Designing a minibinder against a Thiolapillus peptidyl-prolyl isomerase

The target is a peptidyl-prolyl cis-trans isomerase from Thiolapillus, or possibly one domain of it. The site combines a hydrophobic patch, an exposed strand edge and acidic loops. All structures and binding outcomes here come from computation, not measurement.

Target sequence: MTNELMPGSTVKLHFSLSLTDGTVAFDTEDDAMTCTLGDGTLLPGLELALYGLTAGEEQTLTLTPEQAWGERKAELVKEMPRSDFPADARLEAGQVLSFSLPDGDETLGVLLSTDEDKVLVDFNHPLSGQDVVFQAHVLEVNNSGIPDDE

Starting binder, 66 residues: RRRRRRFRFPGREFTFDSDEEEREAIRILRRAFLSRPPDLERYEPDDFHVVFLFNDGTGLPLFPSQ

This is the structural model for those sequences.
Amino acid sequence: MTNELMPGSTVKLHFSLSLTDGTVAFDTEDDAMTCTLGDGTLLPGLELALYGLTAGEEQTLTLTPEQAWGERKAELVKEMPRSDFPADARLEAGQVLSFSLPDGDETLGVLLSTDEDKVLVDFNHPLSGQDVVFQAHVLEVNNSGIPDDE
Amino acid sequence: RRRRRRFRFPGREFTFDSDEEEREAIRILRRAFLSRPPDLERYEPDDFHVVFLFNDGTGLPLFPSQ
């Protein structure tokens, strides 16, 4: 019986995310990542690309925005009062910021501009609007915690 | 020799002053970058509370200009 990745599998893998021009956005490098498919660690589109693979297999796919992080949305560029930020913080365009939300959600934002009264933040995912090249190399598959059909 | 963790985040490289700051920052960056984004449209601007300011020293856009 071949151990194939499926929802609920624990997988150990190397992977990278790149733009079609070869720009690397994320790479596990020397530190393989372990996660359980379906636990929210990986974007569902990345998980779909992994289903059916076995240990030792490699796969490279180009994901469209619809399959990855979607199109950019103008409404996710938001104006916030400067008072929402620490008074002593030095805010500069291009900074990456982390925000917490109700319900325990977290998100990143990129500071676009700031003045004495306002901060403009882009909450779109950095890969929104992009085709994403996903390259994966599966090292281990553990399905022991998944109910068998038999 | 002290091993510094380097975390690449869309064309950026971050360094950190302590191991604990590094671990927390990397956890946040990886979780936010690799997972499905929350449905941000349901939140009002007052719902967003800044937690971390990541300093990379570049000031450049996250991905290539269009």

Each trial mutates the template, the best design so far, and is compared with it. Mutations carry forward only when a new template is declared.

Trial 1. Q: Binder loop residue L40 rests against target T107. What does L40→T do? A: The variant is predicted to bind worse. Threonine still touches T107, but binder Y43 loses its hydrogen bond to target D105. The shorter, more polar side chain may support this loop less well.

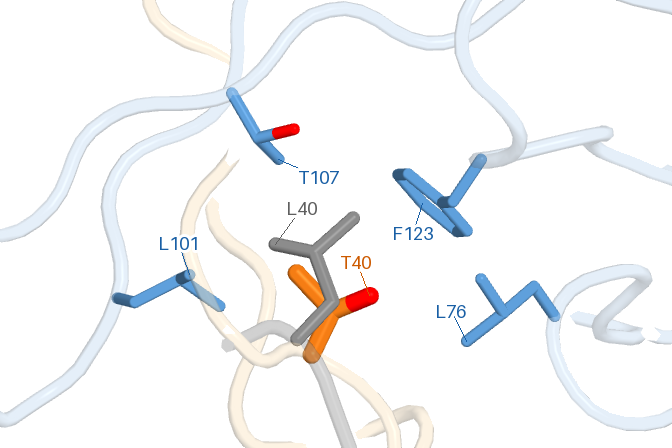
L40→T beside target L76, L101, T107 and F123, with the old side chain gray, the new one orange and target residues blue. Here and below, any dashes link polar atoms that lie close in one sampled model; only those that persist from model to model count as bonds in the text.

Trial 2. Q: Binder F7 grazes target F26, P38 touches target D105, and F52 pairs its backbone with target S98. What follows from F7→M, P38→I and F52→N? A: A weaker binder is expected. M7 has no steady contact, I38 still meets D105, and N52 adds hydrogen bonds to S98. Losing a rigid proline or aromatic bulk could outweigh those bonds, but the mutations cannot be judged separately.

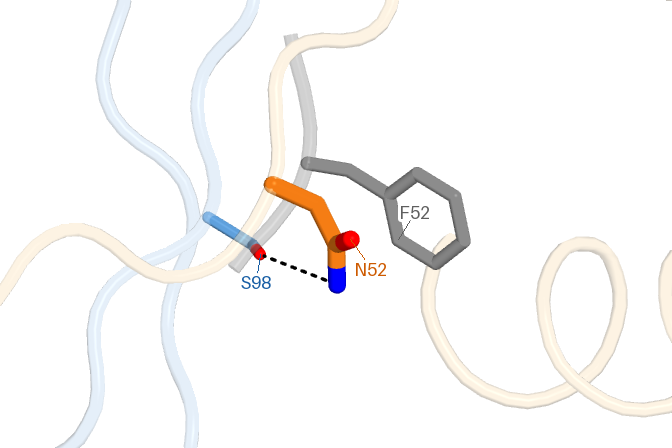
F52→N beside target S98.

Trial 3. Q: Binder V51 pairs with the backbone of target S98 and lies against F99 and S100. How does V51→R fare? A: Predicted binding is about the same. Arginine keeps the pairing and forms a salt bridge with target E106, while binder R31 loses its own. One bridge probably just replaces the other.

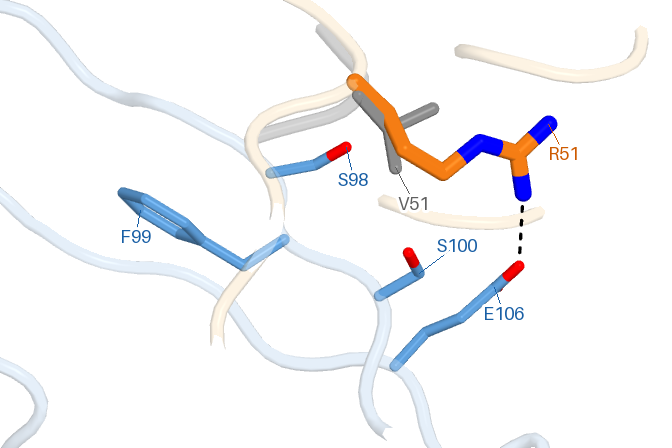
V51→R with target S98, F99, S100 and E106.

Trial 4. Q: On the same binder strand, L53 leans on target L97. What about L53→M? A: No real change in binding is predicted. Methionine keeps L97 and also reaches target A89, suggesting that either flexible, nonpolar side chain serves here.

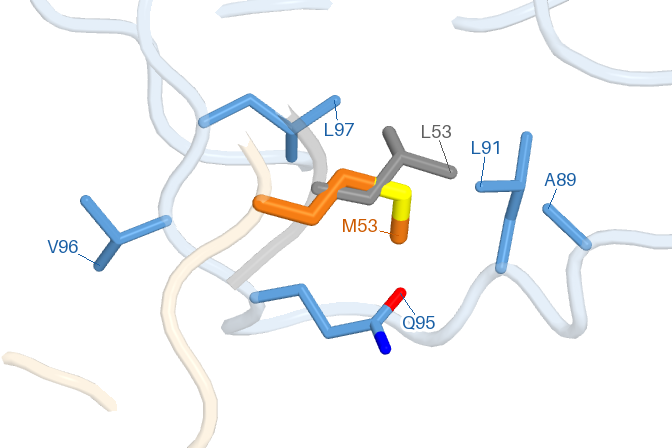
L53→M with target A89, L91 and L97.

Trial 5. Q: Binder R36, in a loop, lies against target P44. What does R36→K do? A: The variant is expected to bind about as well. Lysine keeps the charge but only brushes target L43 and P44, so the arginine's contact seems to matter little.

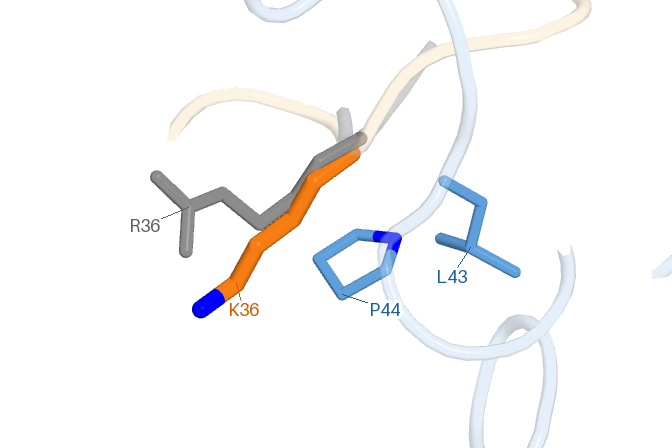
R36→K near target L43 and P44.

Trial 6. Q: Binder R12 hydrogen-bonds to the backbone of target G94 and touches V96. Binder E41 bridges to target K73 but sits near acidic E75, and binder F63 has no steady contact. What do R12→N, E41→Y and F63→L bring? A: The combination is predicted to bind worse. Y41 meets target K73, E75 and L76 and hydrogen-bonds to E75, N12 only skims its neighbours, and L63 stays free. The lost G94 bond or K73 bridge may be responsible, though neither is isolated.

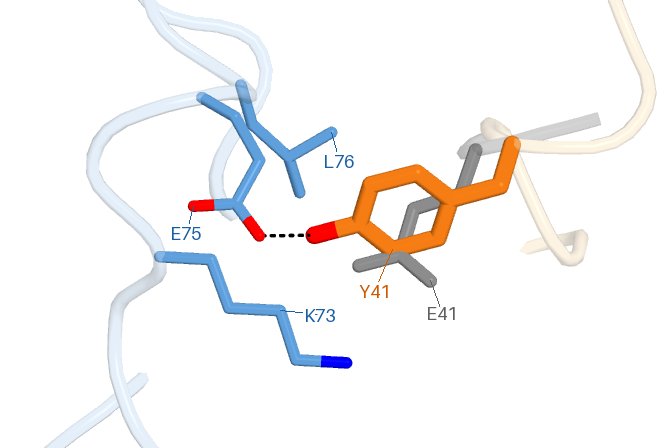
E41→Y with target K73, E75 and L76.

Trial 7. Q: Binder F54, just past the strand, pairs with the backbone of target V96 and covers V96, L97 and S98. What happens with F54→K? A: This is expected to be a weaker binder. Lysine makes no steady contact, and binder F52 loses its backbone bond to S98. The ring probably holds down this end of the strand pairing.

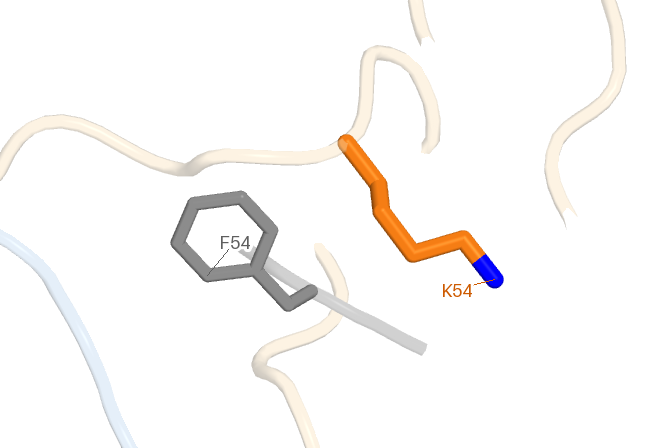
F54→K, with the old binder overlaid on the new pose.

Trial 8. Q: Binder loop residue P45 only grazes target E79 and M80. What comes of P45→K? A: The binding prediction hardly moves. Lysine hydrogen-bonds to the backbone of E79, but such a peripheral bond may offer little over bonding to water.

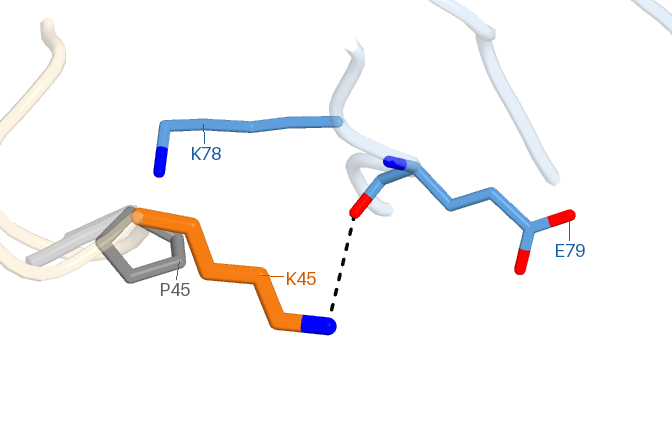
P45→K near target K78 and E79.

Trial 9. Q: Binder P10, in the loop between the first two strands, brushes target A25 and P126. What does P10→L do? A: It is predicted to bind better, and becomes the template. L10 rests on P126 and forms a backbone hydrogen bond with A25, while binder G11 forms one with target V24. Proline lacks a backbone NH, so replacing it plausibly lets the loop pair with the target.

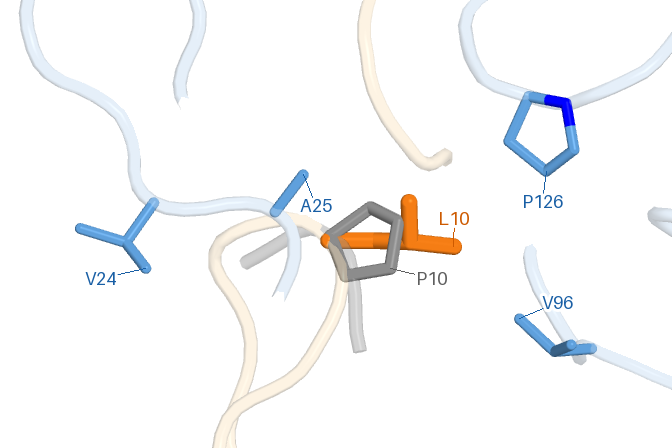
P10→L with target V24, A25, V96 and P126.

Trial 10. Q: Binder L40 now touches target T107 and F123. How does L40→Y fare? A: Weaker binding is predicted. Tyrosine reaches target L76 and hydrogen-bonds to T107 and the F123 backbone, but binder E41 loses its bridge to target K73. With threonine also disfavored, this spot seems to suit a medium, nonpolar side chain.

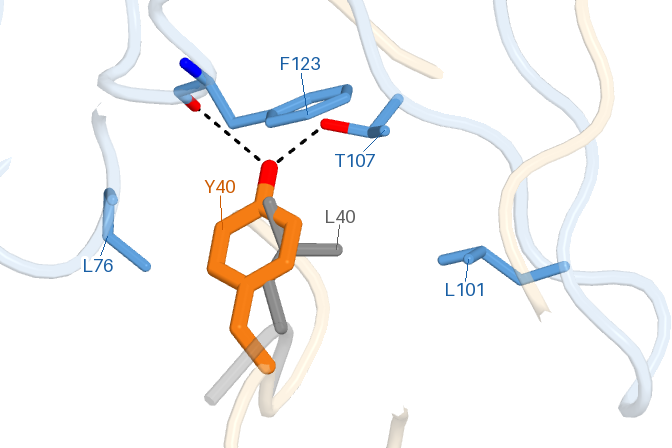
L40→Y among target L76, L101, T107 and F123.

Trial 11. Q: Binder R30, on the helix, touches target M33 and T41 and hydrogen-bonds to the T34 backbone. What about R30→D? A: The variant is predicted to bind worse. Aspartate keeps only T41. It lacks arginine's reach and hydrogen-bond donors, and its charge probably suits this acidic target poorly.

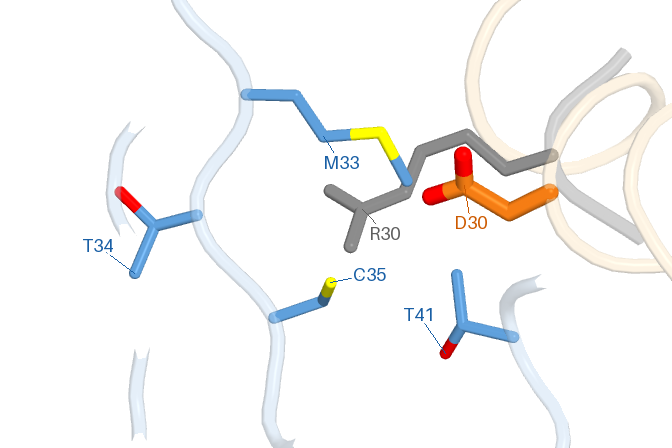
R30→D with target M33, T34 and T41.

Trial 12. Q: Binder G11, H49 and F54 make backbone bonds to target V24, S100 and V96 respectively, and F54 also covers V96. What follows from G11→A, H49→N and F54→M? A: A far weaker binder is expected. These contacts all persist, although binder L29 and R30 lose some of theirs, and that scarcely explains so large a drop. The loop may need glycine's flexibility, or position 54 its ring, but this trial cannot tell.

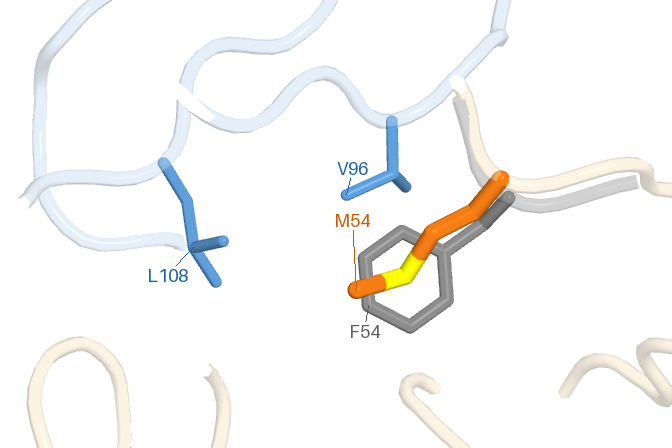
F54→M beside target V96 and L108.

Trial 13. Q: Binder L34 ends the helix against target F15, F26, M33 and L42, with a backbone bond to L43. Binder D56 and F63 have no steady contacts. What do L34→S, D56→R and F63→R do? A: Together they are predicted to bind better, and all three enter the template. S34 gives up the hydrophobic contacts but keeps the backbone bond, R56 forms a salt bridge with target E92, and R63 skims target Q130. Added positive charge may help against an acidic surface, though no single mutation can be credited.

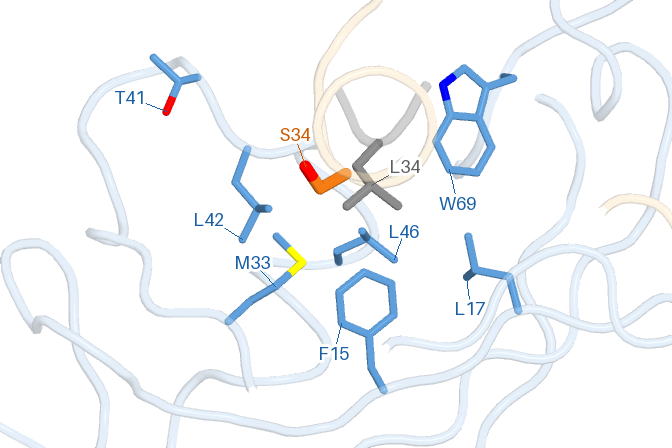
L34→S with target F15, M33, L42 and W69.

Trial 14. Q: Binder V51 pairs with target S98 and touches S98, F99 and S100. What does V51→L bring? A: Binding is expected to stay about level. Leucine keeps the pairing and trades S100 for target E106. As with arginine, the backbone seems to count for more than the side chain.

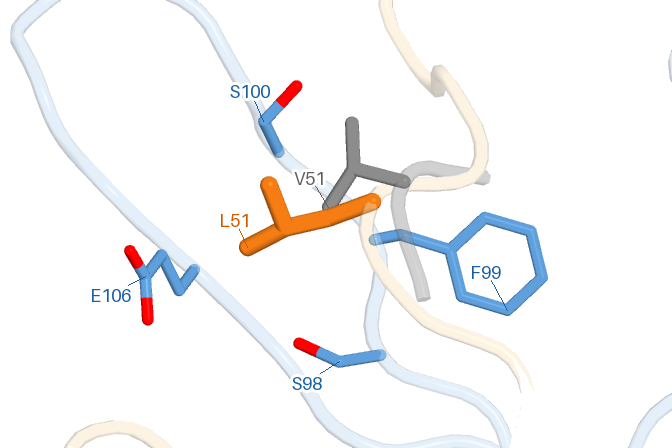
V51→L with target S98, F99, S100 and E106.

Trial 15. Q: Binder F33, on the helix, nestles among target L17, F26, L108, H125, P126 and L127. What happens with F33→V? A: It is predicted to bind worse. Valine keeps L17 and F26 and gains F15, but loses the rest. It is probably too small to span the pocket.

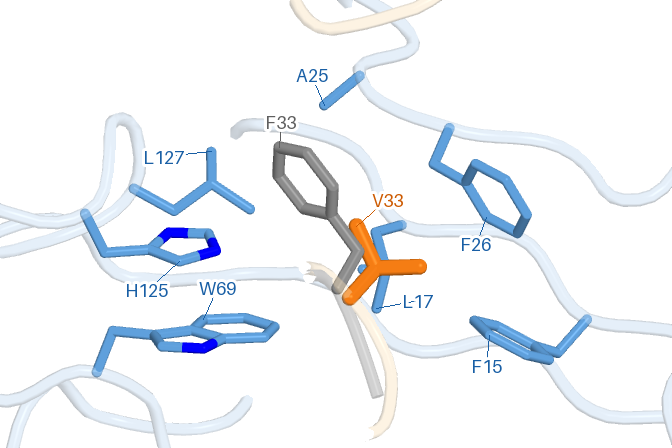
F33→V among target F15, L17, F26, H125 and L127.

Trial 16. Q: Binder F14 has no steady contact, H49 pairs with the backbone of target S100, and L53 leans on target L97. What comes of F14→L, H49→D and L53→D? A: The result is expected to be a weaker binder. L14 stays free, D49 keeps the pairing, and D53 hydrogen-bonds to target Q95 while still touching L97. Binder R31 loses its bridge to target E106. The added negative charge is a plausible cause.

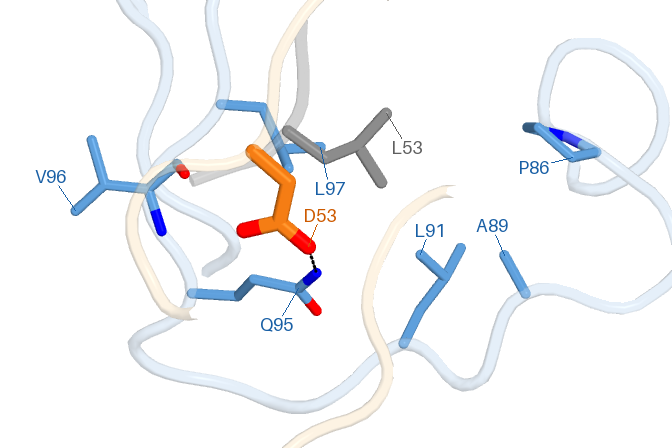
L53→D with target A89, L91, Q95 and L97.

Trial 17. Q: Binder E41 sits near the like charge of target E75, while H49 and L53 meet target S100 and L97 as before. What if E41→S accompanies H49→D and L53→D? A: Predicted binding is again worse. S41 removes the repulsion but makes no steady contact, D49 keeps its pairing, and D53 again bonds to target Q95. Suspicion falls on the shared aspartates, perhaps because D53 puts a charge against nonpolar L97, but neither is tested alone.

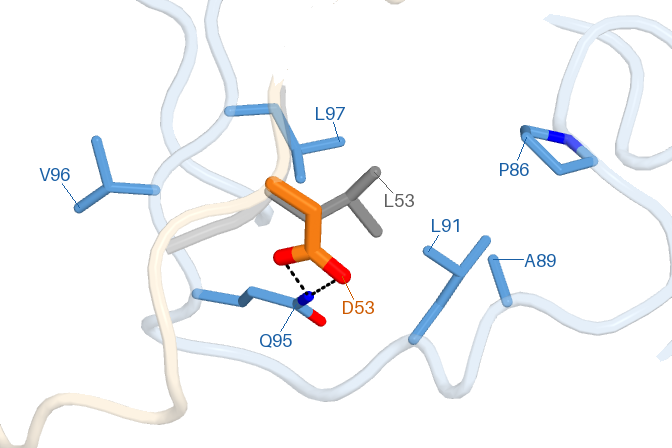
L53→D in this combination, near target P86, Q95 and L97.

Trial 18. Q: Binder F9 grazes target V24, A25 and V96, F33 fills its pocket, and F52 pairs with target S98. What do F9→Y, F33→Y and F52→Y do? A: The trio is predicted to bind worse. Y9 settles on V96, Y52 keeps its pairing, and Y33 retains the pocket contacts except target L108. Burying a hydroxyl there may be costly, though the other tyrosines could contribute.

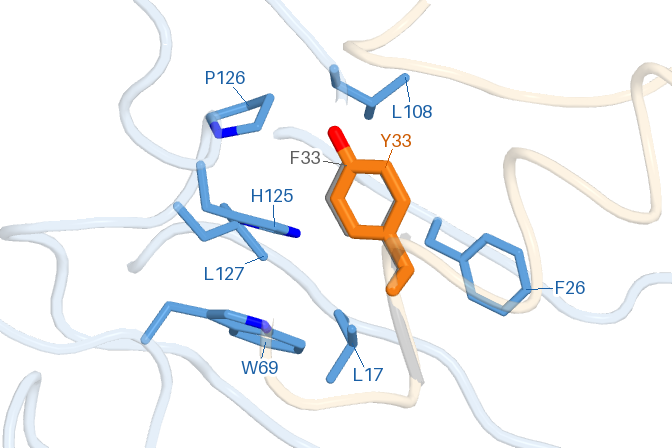
F33→Y among target L17, F26, L108, H125 and L127.

The best design overall is the template from trial 13, carrying P10→L, L34→S, D56→R and F63→R. It is predicted to bind far better than the start, with a confidently modelled interface.

Final sequence: RRRRRRFRFLGREFTFDSDEEEREAIRILRRAFSSRPPDLERYEPDDFHVVFLFNRGTGLPLRPSQ

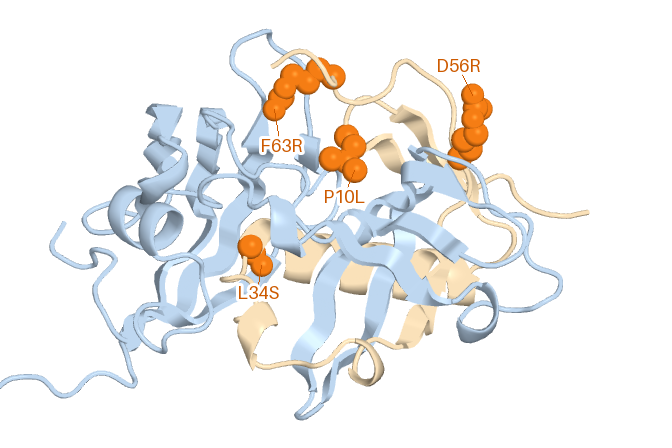
The final complex, with the target pale blue, the binder pale orange and side chains that differ from the start as orange spheres.

What does this target want from a binder? The predictions favor phenylalanine at binder position 33, filling the pocket around target F26 and L127, and backbone pairing of binder residues 49 to 54 along target V96 to S100, anchored by F54. They also favor leucine over proline at binder 10, where the loop pairs with target V24 and A25, leucine at 40, and arginine at 30. Binder R31, R42 and R56 meet acidic target residues in the final model, although R56, like S34 and R63, is supported only as part of a group.

Binder positions 36, 45 and 51 tolerate the substitutions tried, and 53 accepts methionine. The predictions argue against shrinking F33, putting lysine at 54, and placing aspartate at 30 or, less certainly, along the paired strand. A new side-chain hydrogen bond is not in itself enough to improve predicted binding.